# Designing a minibinder for an SMI1/KNR4 family protein

The target is an SMI1/KNR4 family protein from Flavobacteriaceae.

Target sequence: MGNLPATEKEIAETEIRLGIKLPADYKEFLKIANGYPTYNDAVEPSFEKINQIEYLKNFDPDMIKIWSQKQTEDIGKELNKSIIVAGKQEEQWFLLIPPTDKNDKWKYWKFASWIPGEIEYKNLTEYFLDTINGIE

Starting binder: MSRRRLRRQFAAYFDLFARALIRYRRNPGPETREDVEEMMELFERFDRENADFEDPFVNRLRRRFRRERDAFLRQ

Predicted structure:
Amino acid sequence: MGNLPATEKEIAETEIRLGIKLPADYKEFLKIANGYPTYNDAVEPSFEKINQIEYLKNFDPDMIKIWSQKQTEDIGKELNKSIIVAGKQEEQWFLLIPPTDKNDKWKYWKFASWIPGEIEYKNLTEYFLDTINGIE
Amino acid sequence: MSRRRLRRQFAAYFDLFARALIRYRRNPGPETREDVEEMMELFERFDRENADFEDPFVNRLRRRFRRERDAFLRQ
């Protein structure tokens, strides 16, 4: 229920709402499945419907405050820019982090508050391949 | 929601402490030691504010925290 593809209109409306263009591989994923419940919430978060994604700073500003200590300010800065696209109701999040400079790429983070808190992937394909291999 | 948020917050404070310990062990010195002490105090304060919260995961973090804190203080 919620596996219908996202339409181009729904994606465009969300990009307007967020003020940013989303990465192409994530938009391709949405056109296959808009909302994707996890088969195993111990392993991976459920992906949100396109109309439910939001900036993390609006969803959980306290987590950003916690991570914004001087010793972890790089992580706090990334979280402050991030968009939560999976796990809003679960223990693990998946975050898309927009580039700061034109030479940088989008970052793809699995984020949980255990050690290590962040796992960075190059793209969605790398993330899904890692979940097939099973171990976090 | 508030239970899940508390678990996440305990885990985040523990992770901050653990990262400070790793940096100290890699580069011992007054600044890195002070960072451990600051993160240790943050975890302890949050734990005191939420002392009545009982959760198996959080209780494991509490035990791990005490173990690592005691080891650090012996140095």

All structures and binding outcomes here are computed predictions, not measurements.

## Design 1: R to L at position 5, L to F at position 16

The binder's R5 bonds to target D60 and the F59 backbone, while its L16 nestles against target I66, W67, Q69 and T72. What happens when both first-helix residues change?

Prediction: The modelled interface deteriorates sharply, leaving no reliable binding arrangement. Lost charge pairing or added bulk could be responsible. The starting binder remains the parent, the design that replacements build on until one improves it.

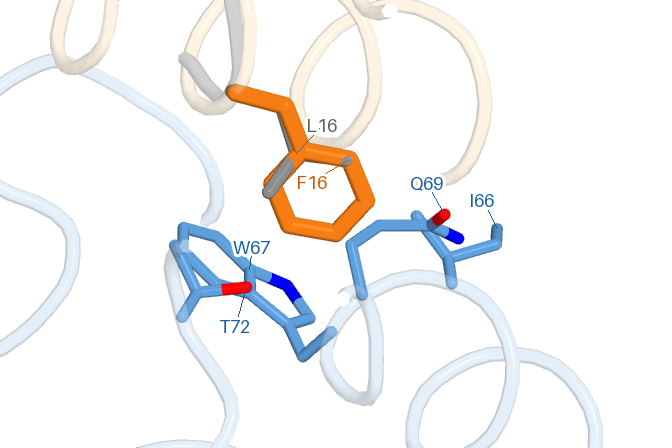
L to F at position 16, overlaid on the parent's pose, with the old side chain gray, the new one orange and target I66, W67, Q69 and T72 blue. Dashes in these pictures mark polar contacts in a single prediction; a bond that most other predictions lack is treated as absent in the text.

## Design 2: R to D at position 8, L to W at position 16

Binder R8 lies against target M63 and W93 and hydrogen-bonds to the E90 backbone. Can aspartate serve here, with tryptophan replacing L16 beside target W67?

Prediction: The pair is expected to hurt badly, and no convincing complex forms. Aspartate may be too short and acidic, or tryptophan too large.

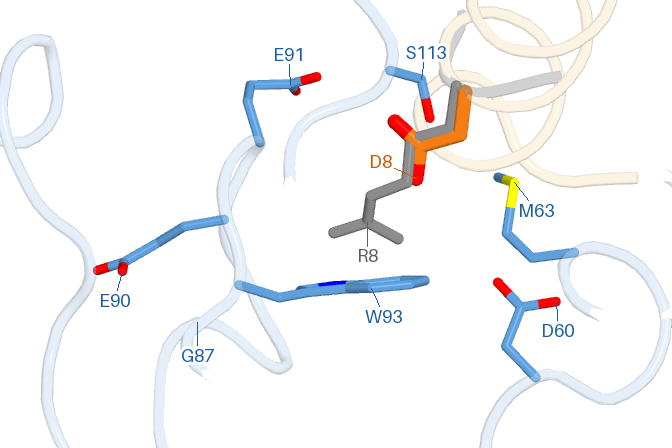
R to D at position 8, overlaid on the parent's pose near target M63, E90 and W93.

## Design 3: R to Q at position 7

Binder R7 forms a salt bridge with target E91. How does neutral glutamine compare?

Prediction: The modelled interface deteriorates. Q7 finds no lasting partner, and binder R4 stops packing against target Q89. This lone replacement suggests that the charge pair matters.

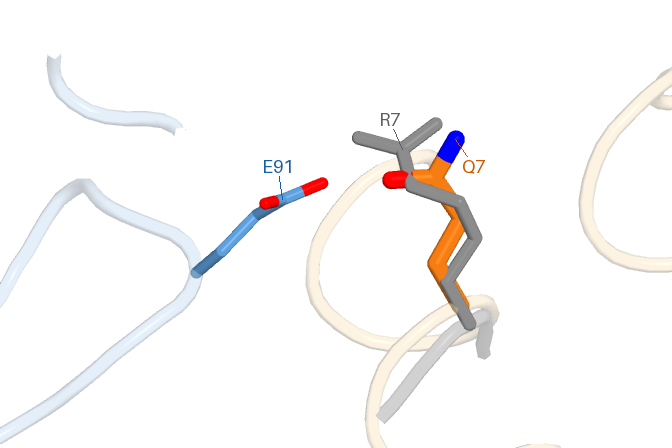
R to Q at position 7, beside target E91.

## Design 4: L to F at position 16, E to R at position 38

Binder L16 sits by target I66 and W67, while second-helix E38 only grazes target Q71. What do phenylalanine and a charge reversal bring?

Prediction: The modelled interface deteriorates severely, with no dependable placement. Enlarging position 16 is again a suspect, though it is not the only change.

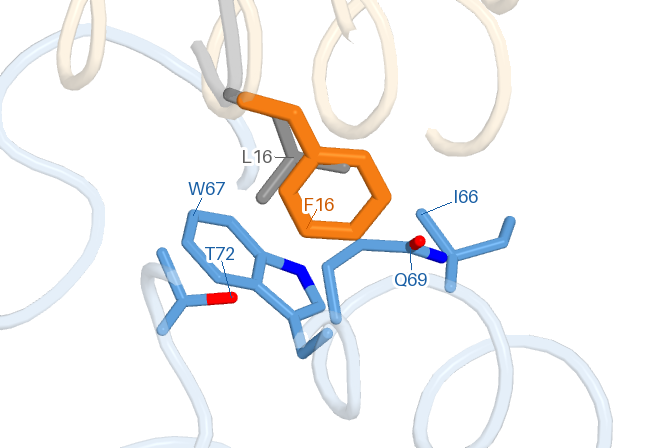
L to F at position 16, overlaid on the parent's pose among target I66, W67, Q69 and T72.

## Design 5: M to Y at position 39, A to L at position 71

Binder M39 touches target Q69 and Q71, while the binder's A71, on the third helix, has no stable target contact. Is there room for larger side chains?

Prediction: These replacements are expected to hurt greatly. The binder cannot be placed with confidence, so contacts offer no explanation.

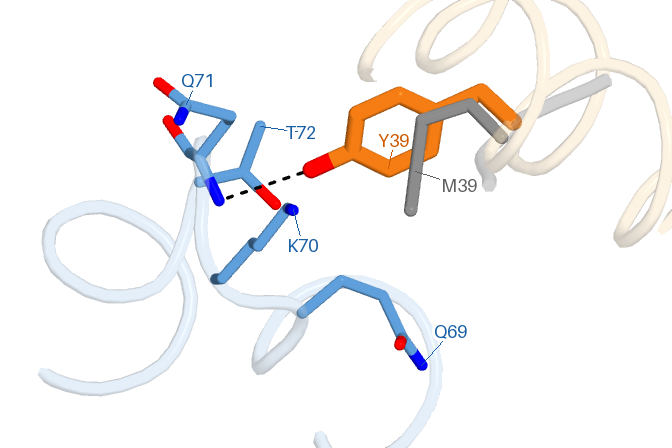
M to Y at position 39, near target Q69, K70, Q71 and T72.

## Design 6: A to G at position 11, F to R at position 57

Binder A11 rests on target S113, and third-helix F57 has no regular target partner. What comes of trimming one and charging the other?

Prediction: The modelled interface improves, making this the parent. R57 forms a salt bridge with target E91 and leans on W114, while G11 hardly reaches target S113. The added charge pair is a plausible cause, but glycine may contribute.

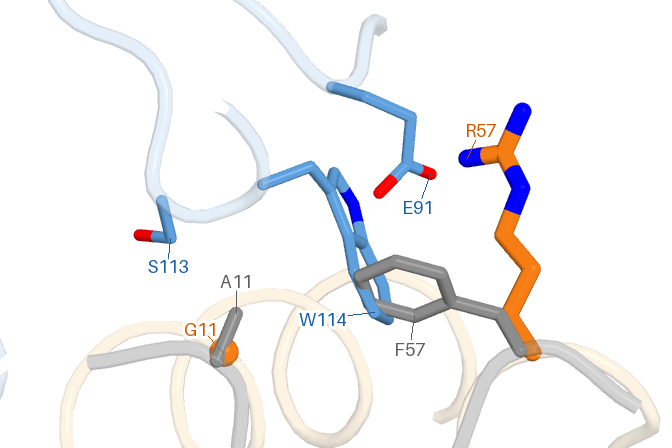
F to R at position 57 and A to G at position 11, with target E91, S113 and W114.

## Design 7: R to E at position 4, R to F at position 8, Y to N at position 13, D to N at position 35

Binder R4 contacts target Q89 through E91, and R8 reaches target M63, E90, W93 and S113. Binder Y13 and D35 touch target I66 and Q71, respectively. What if all four change?

Prediction: The modelled interface deteriorates drastically, with no credible docking. Removing two arginines near target glutamates may be part of the cause.

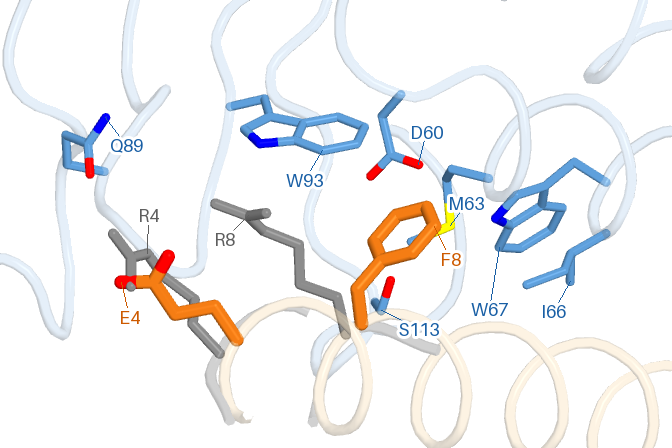
R to F at position 8 and R to E at position 4, overlaid on the parent's pose near target M63, Q89 and W93.

## Design 8: R to L at position 4

Binder R4 hydrogen-bonds to target Q89 and lies along Q89, E90 and E91. How does nonpolar leucine fare?

Prediction: Leucine is expected to help, and it joins the parent. It keeps the packing without the hydrogen bonds, while binder R7 settles against target E91 and binder A18 against target I115. Fit seems to matter more here than polar bonding.

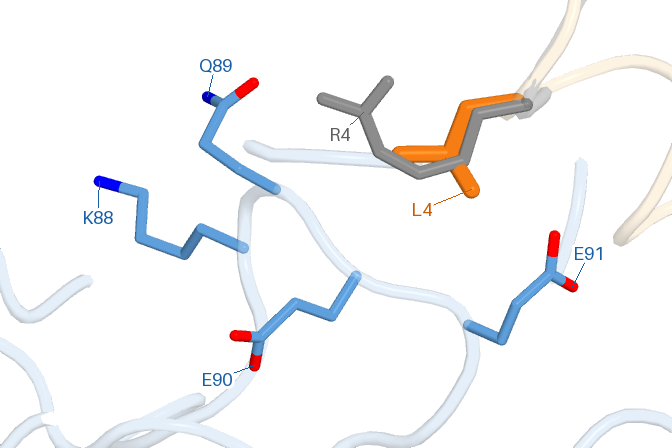
R to L at position 4, beside target K88, Q89, E90 and E91.

## Design 9: G to S at position 11, R to I at position 57

Binder G11 skims target S113, while R57 engages target E91 and W114. What do serine and isoleucine offer?

Prediction: Together they are expected to hurt. S11 packs against target S113, but I57 loses both partners. The missing salt bridge probably outweighs the gain.

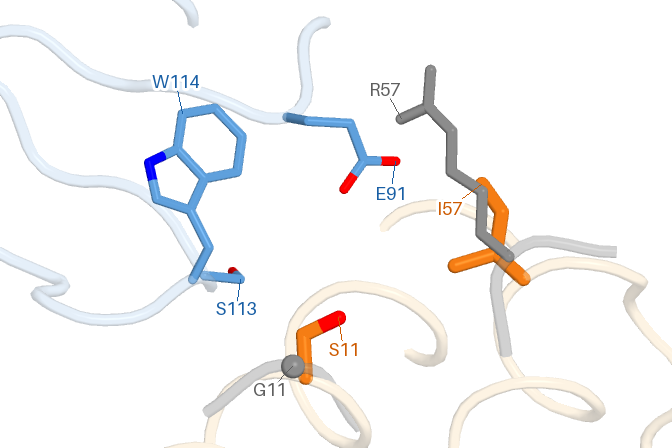
G to S at position 11 and R to I at position 57, with target E91, S113 and W114.

## Design 10: L to I at position 4, A to S at position 12

Binder L4 lines target Q89 through E91, and A12 meets target W67. Do different branching and an added hydroxyl matter?

Prediction: The modelled interface is essentially unchanged, so the parent stays. S12 gains a hydrogen bond to target W67, while I4 loses target Q89. These effects may cancel.

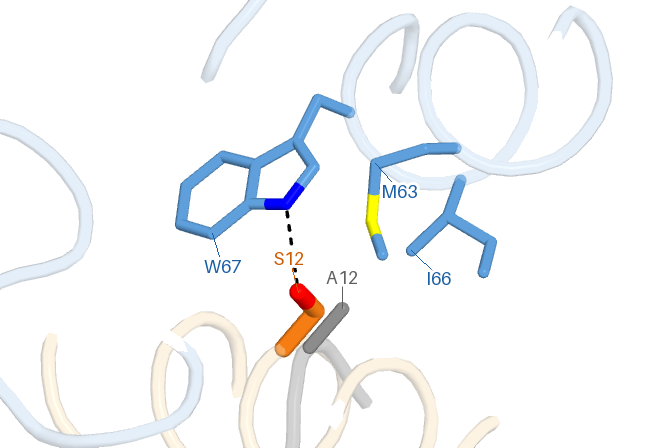
A to S at position 12, near target M63, I66 and W67.

## Design 11: D to V at position 15, R to L at position 23

Binder D15 touches target W67 and I115 and bonds to the G117 backbone, while R23 brushes target Q71. Would hydrophobic residues suit these sites?

Prediction: The modelled interface deteriorates. V15 meets target W67, S113, W114 and P116, L23 has no firm contact, and binder L16 loses target Q69. Branched valine may disturb how the helix sits.

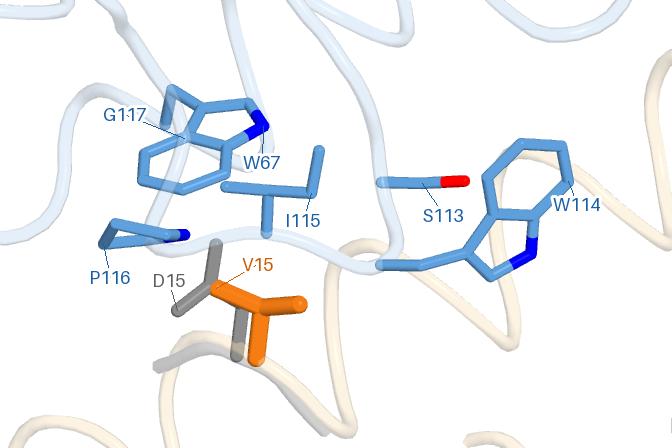
D to V at position 15, with target W67 and S113 through G117.

## Design 12: R to Y at position 5, R to K at position 57

Binder R5 bonds to target F59 and D60, and R57 contacts target E91 and W114. Can tyrosine and lysine stand in?

Prediction: This combination is expected to hurt. K57 keeps both partners, Y5 switches to target D62, and binder R8 loses target M63. That lost packing might matter, but the contacts do not settle it.

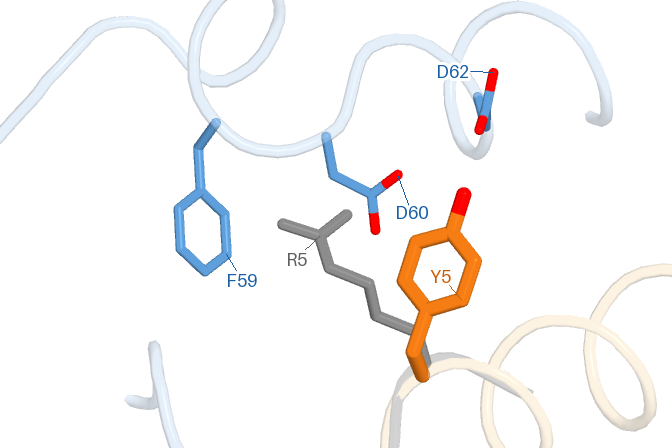
R to Y at position 5, near target F59, D60 and D62.

## Design 13: R to E at position 5, Q to Y at position 9, D to G at position 15, D to N at position 35

Binder R5 pairs with target D60, and Q9 touches target I66. Binder D15 contacts target W67, I115 and G117, while D35 bonds to target Q71. How do four replacements add up?

Prediction: The modelled interface improves, and all four enter the parent. Y9 hydrogen-bonds to target D60 and spreads across D60, D62, M63 and I66. E5 disengages, G15 makes only faint contact, N35 stays against target Q71, and binder R19 gains packing and a backbone hydrogen bond at target P116. Tyrosine's broad contact is one likely contributor, and glycine may let the helix approach the target loop.

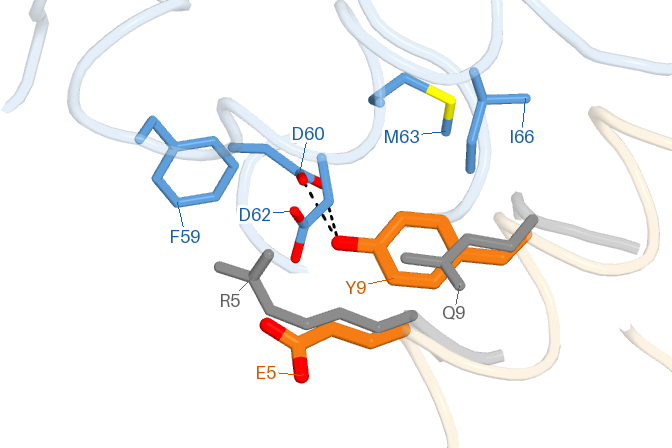
Q to Y at position 9 and R to E at position 5, with target F59, D60, D62, M63 and I66.

## Design 14: L to F at position 16, A to S at position 18

Binder L16 contacts target I66, W67, Q69 and T72, while A18 just reaches target P116. How does this parent take phenylalanine and serine?

Prediction: The modelled interface deteriorates markedly. S18 meets target P116, but the binder shifts: F16 loses target Q69, and L4 loses target Q89 and E90. The ring may lever the helix out of position, consistent with the other enlargements at 16.

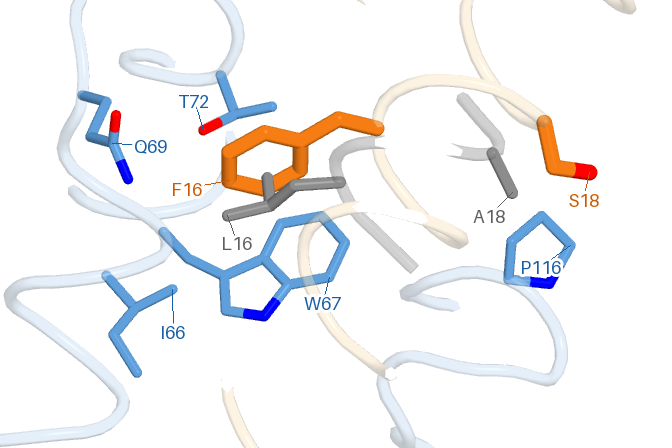
L to F at position 16 and A to S at position 18, with target I66, W67, Q69, T72 and P116.

## Design 15: R to A at position 7, Y to Q at position 9, E to D at position 38, L to E at position 42

Binder R7 pairs with target E91, Y9 covers the target's D60 to I66 patch, and L42 touches target Q69. Binder E38 has no steady partner. What follows from replacing them together?

Prediction: The set is expected to hurt considerably. Q9 retains only target I66, and the other three make no lasting contact. Lost ring packing and charge pairing probably both count.

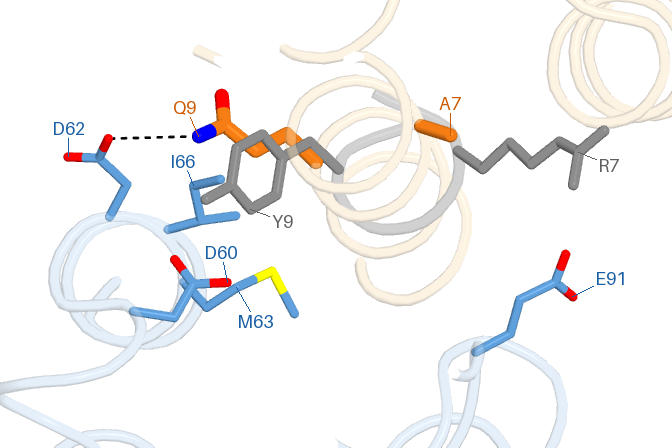
Y to Q at position 9 and R to A at position 7, with target D60, D62, M63, I66 and E91.

## Design 16: R to Q at position 19, R to Y at position 57

Binder R19 contacts target W67 and P116 and pairs with E118, while R57 pairs with target E91. Can neutral side chains do these jobs?

Prediction: The modelled interface deteriorates steeply. Q19 keeps only target W67, and Y57 disengages. Losing both salt bridges is the likely reason.

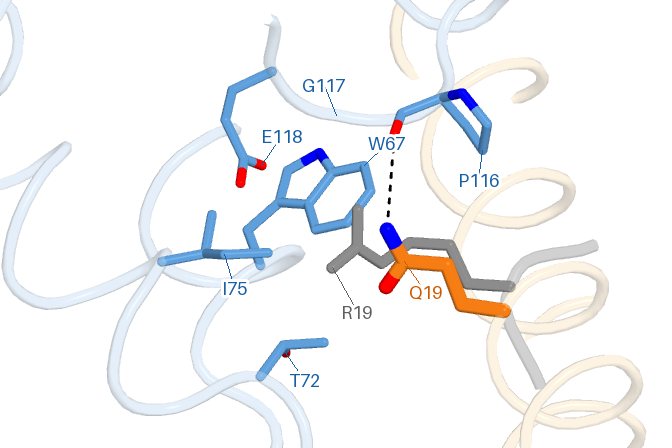
R to Q at position 19, near target W67, P116 and E118.

## Design 17: L to F at position 4, Y to R at position 9, G to D at position 11, L to H at position 42

Binder L4 lines target Q89 through E91, Y9 covers the target's M63 patch, G11 grazes target S113, and L42 meets target Q69. What do new rings and charges do?

Prediction: They are expected to hurt substantially. R9 pairs with target D60, but F4 and H42 make only glancing contact, and D11 sits near like-charged target E91. Repulsion may help explain why binder R8 loses its bonds to the target's G87 and K88 backbone.

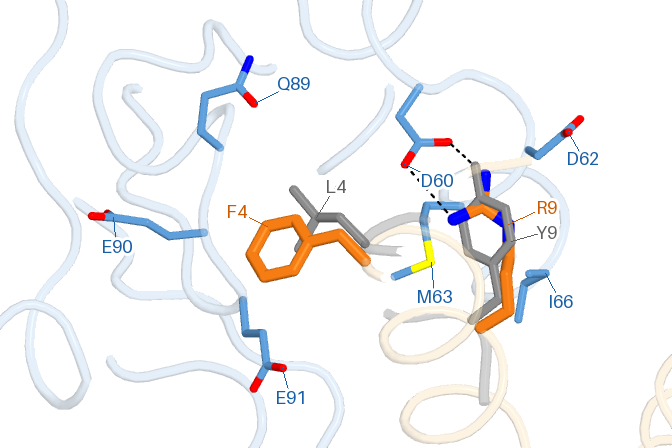
Y to R at position 9 and L to F at position 4, near target D60, M63, Q89 and E91.

## Design 18: Y to M at position 9, A to I at position 18, E to Q at position 38, R to H at position 57

Binder Y9 spans target D60, D62, M63 and I66, and R57 pairs with target E91. Binder A18 brushes target P116, and E38 lacks a partner. How does this mix compare?

Prediction: The modelled interface deteriorates heavily. M9 reaches only target I66, and H57 loses the salt bridge. Contacts at 18 and 38 are unchanged, pointing toward the other two replacements.

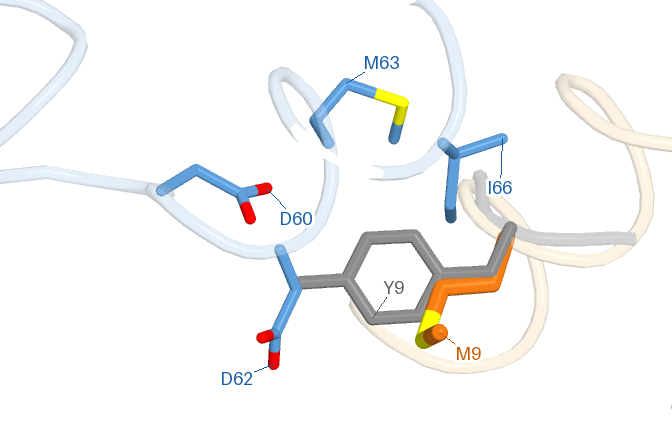
Y to M at position 9, beside target D60, D62, M63 and I66.

## Design 19: Y to M at position 9, E to D at position 38, L to K at position 42, R to F at position 57

Binder Y9 bonds to target D60, L42 touches target Q69, and R57 pairs with target E91, while binder E38 stays free. How does methionine fare in different company?

Prediction: These replacements are expected to hurt severely. K42 hydrogen-bonds to target Q69 and F57 touches target W114, but M9 holds only target I66 and D38 nothing. The gains apparently cannot offset losing the tyrosine and the salt bridge.

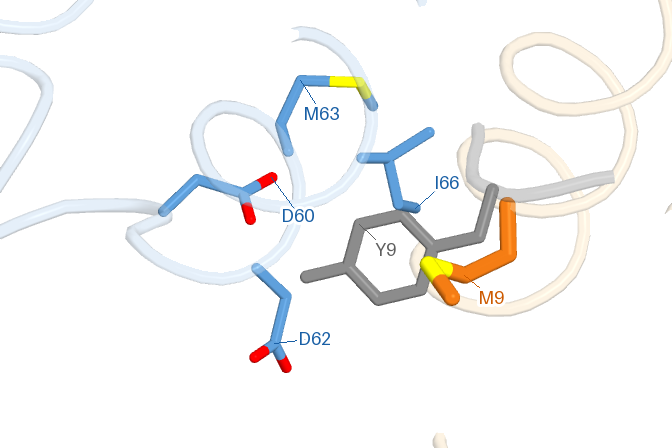
Y to M at position 9, with target D60, D62, M63 and I66.

## What this target wants from a binder

Design 13 is the best overall, with a confidently modelled interface far better than the starting one. It carries the replacements from designs 6, 8 and 13.

Final binder: MSRLELRRYFGAYFGLFARALIRYRRNPGPETRENVEEMMELFERFDRENADFEDPRVNRLRRRFRRERDAFLRQ

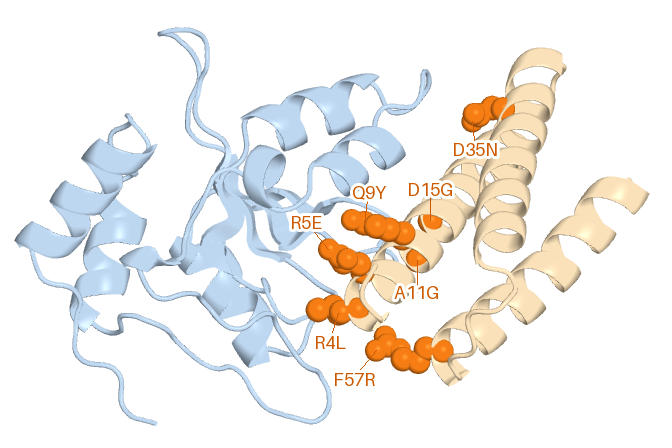
The final complex, with the target pale blue, the binder pale orange and side chains that differ from the start as orange spheres.

The predictions favor an interface carried by the binder's first helix. They prefer leucine at 4, with isoleucine apparently tolerated, and tyrosine at 9 across target D60, D62, M63 and I66. Binder A12, Y13 and L16 cover the target helix around I66 and W67, and the best design has glycine at 11 and 15. From the second helix, N35, M39 and L42 rest against target Q69 and Q71.

They also favor arginines facing the target's glutamates: binder R7 and R57 at target E91, and R19 at target E118. Binder R8 both packs against target M63 and W93 and bonds to the neighboring loop's backbone.

Only positions 4 and 7 are tested alone, so the other preferences are less certain. With that caveat, the predictions argue against aromatic bulk at 16, acidic residues at 8 or 11, giving up tyrosine at 9, and removing the positive charges at 7, 8, 19 and 57.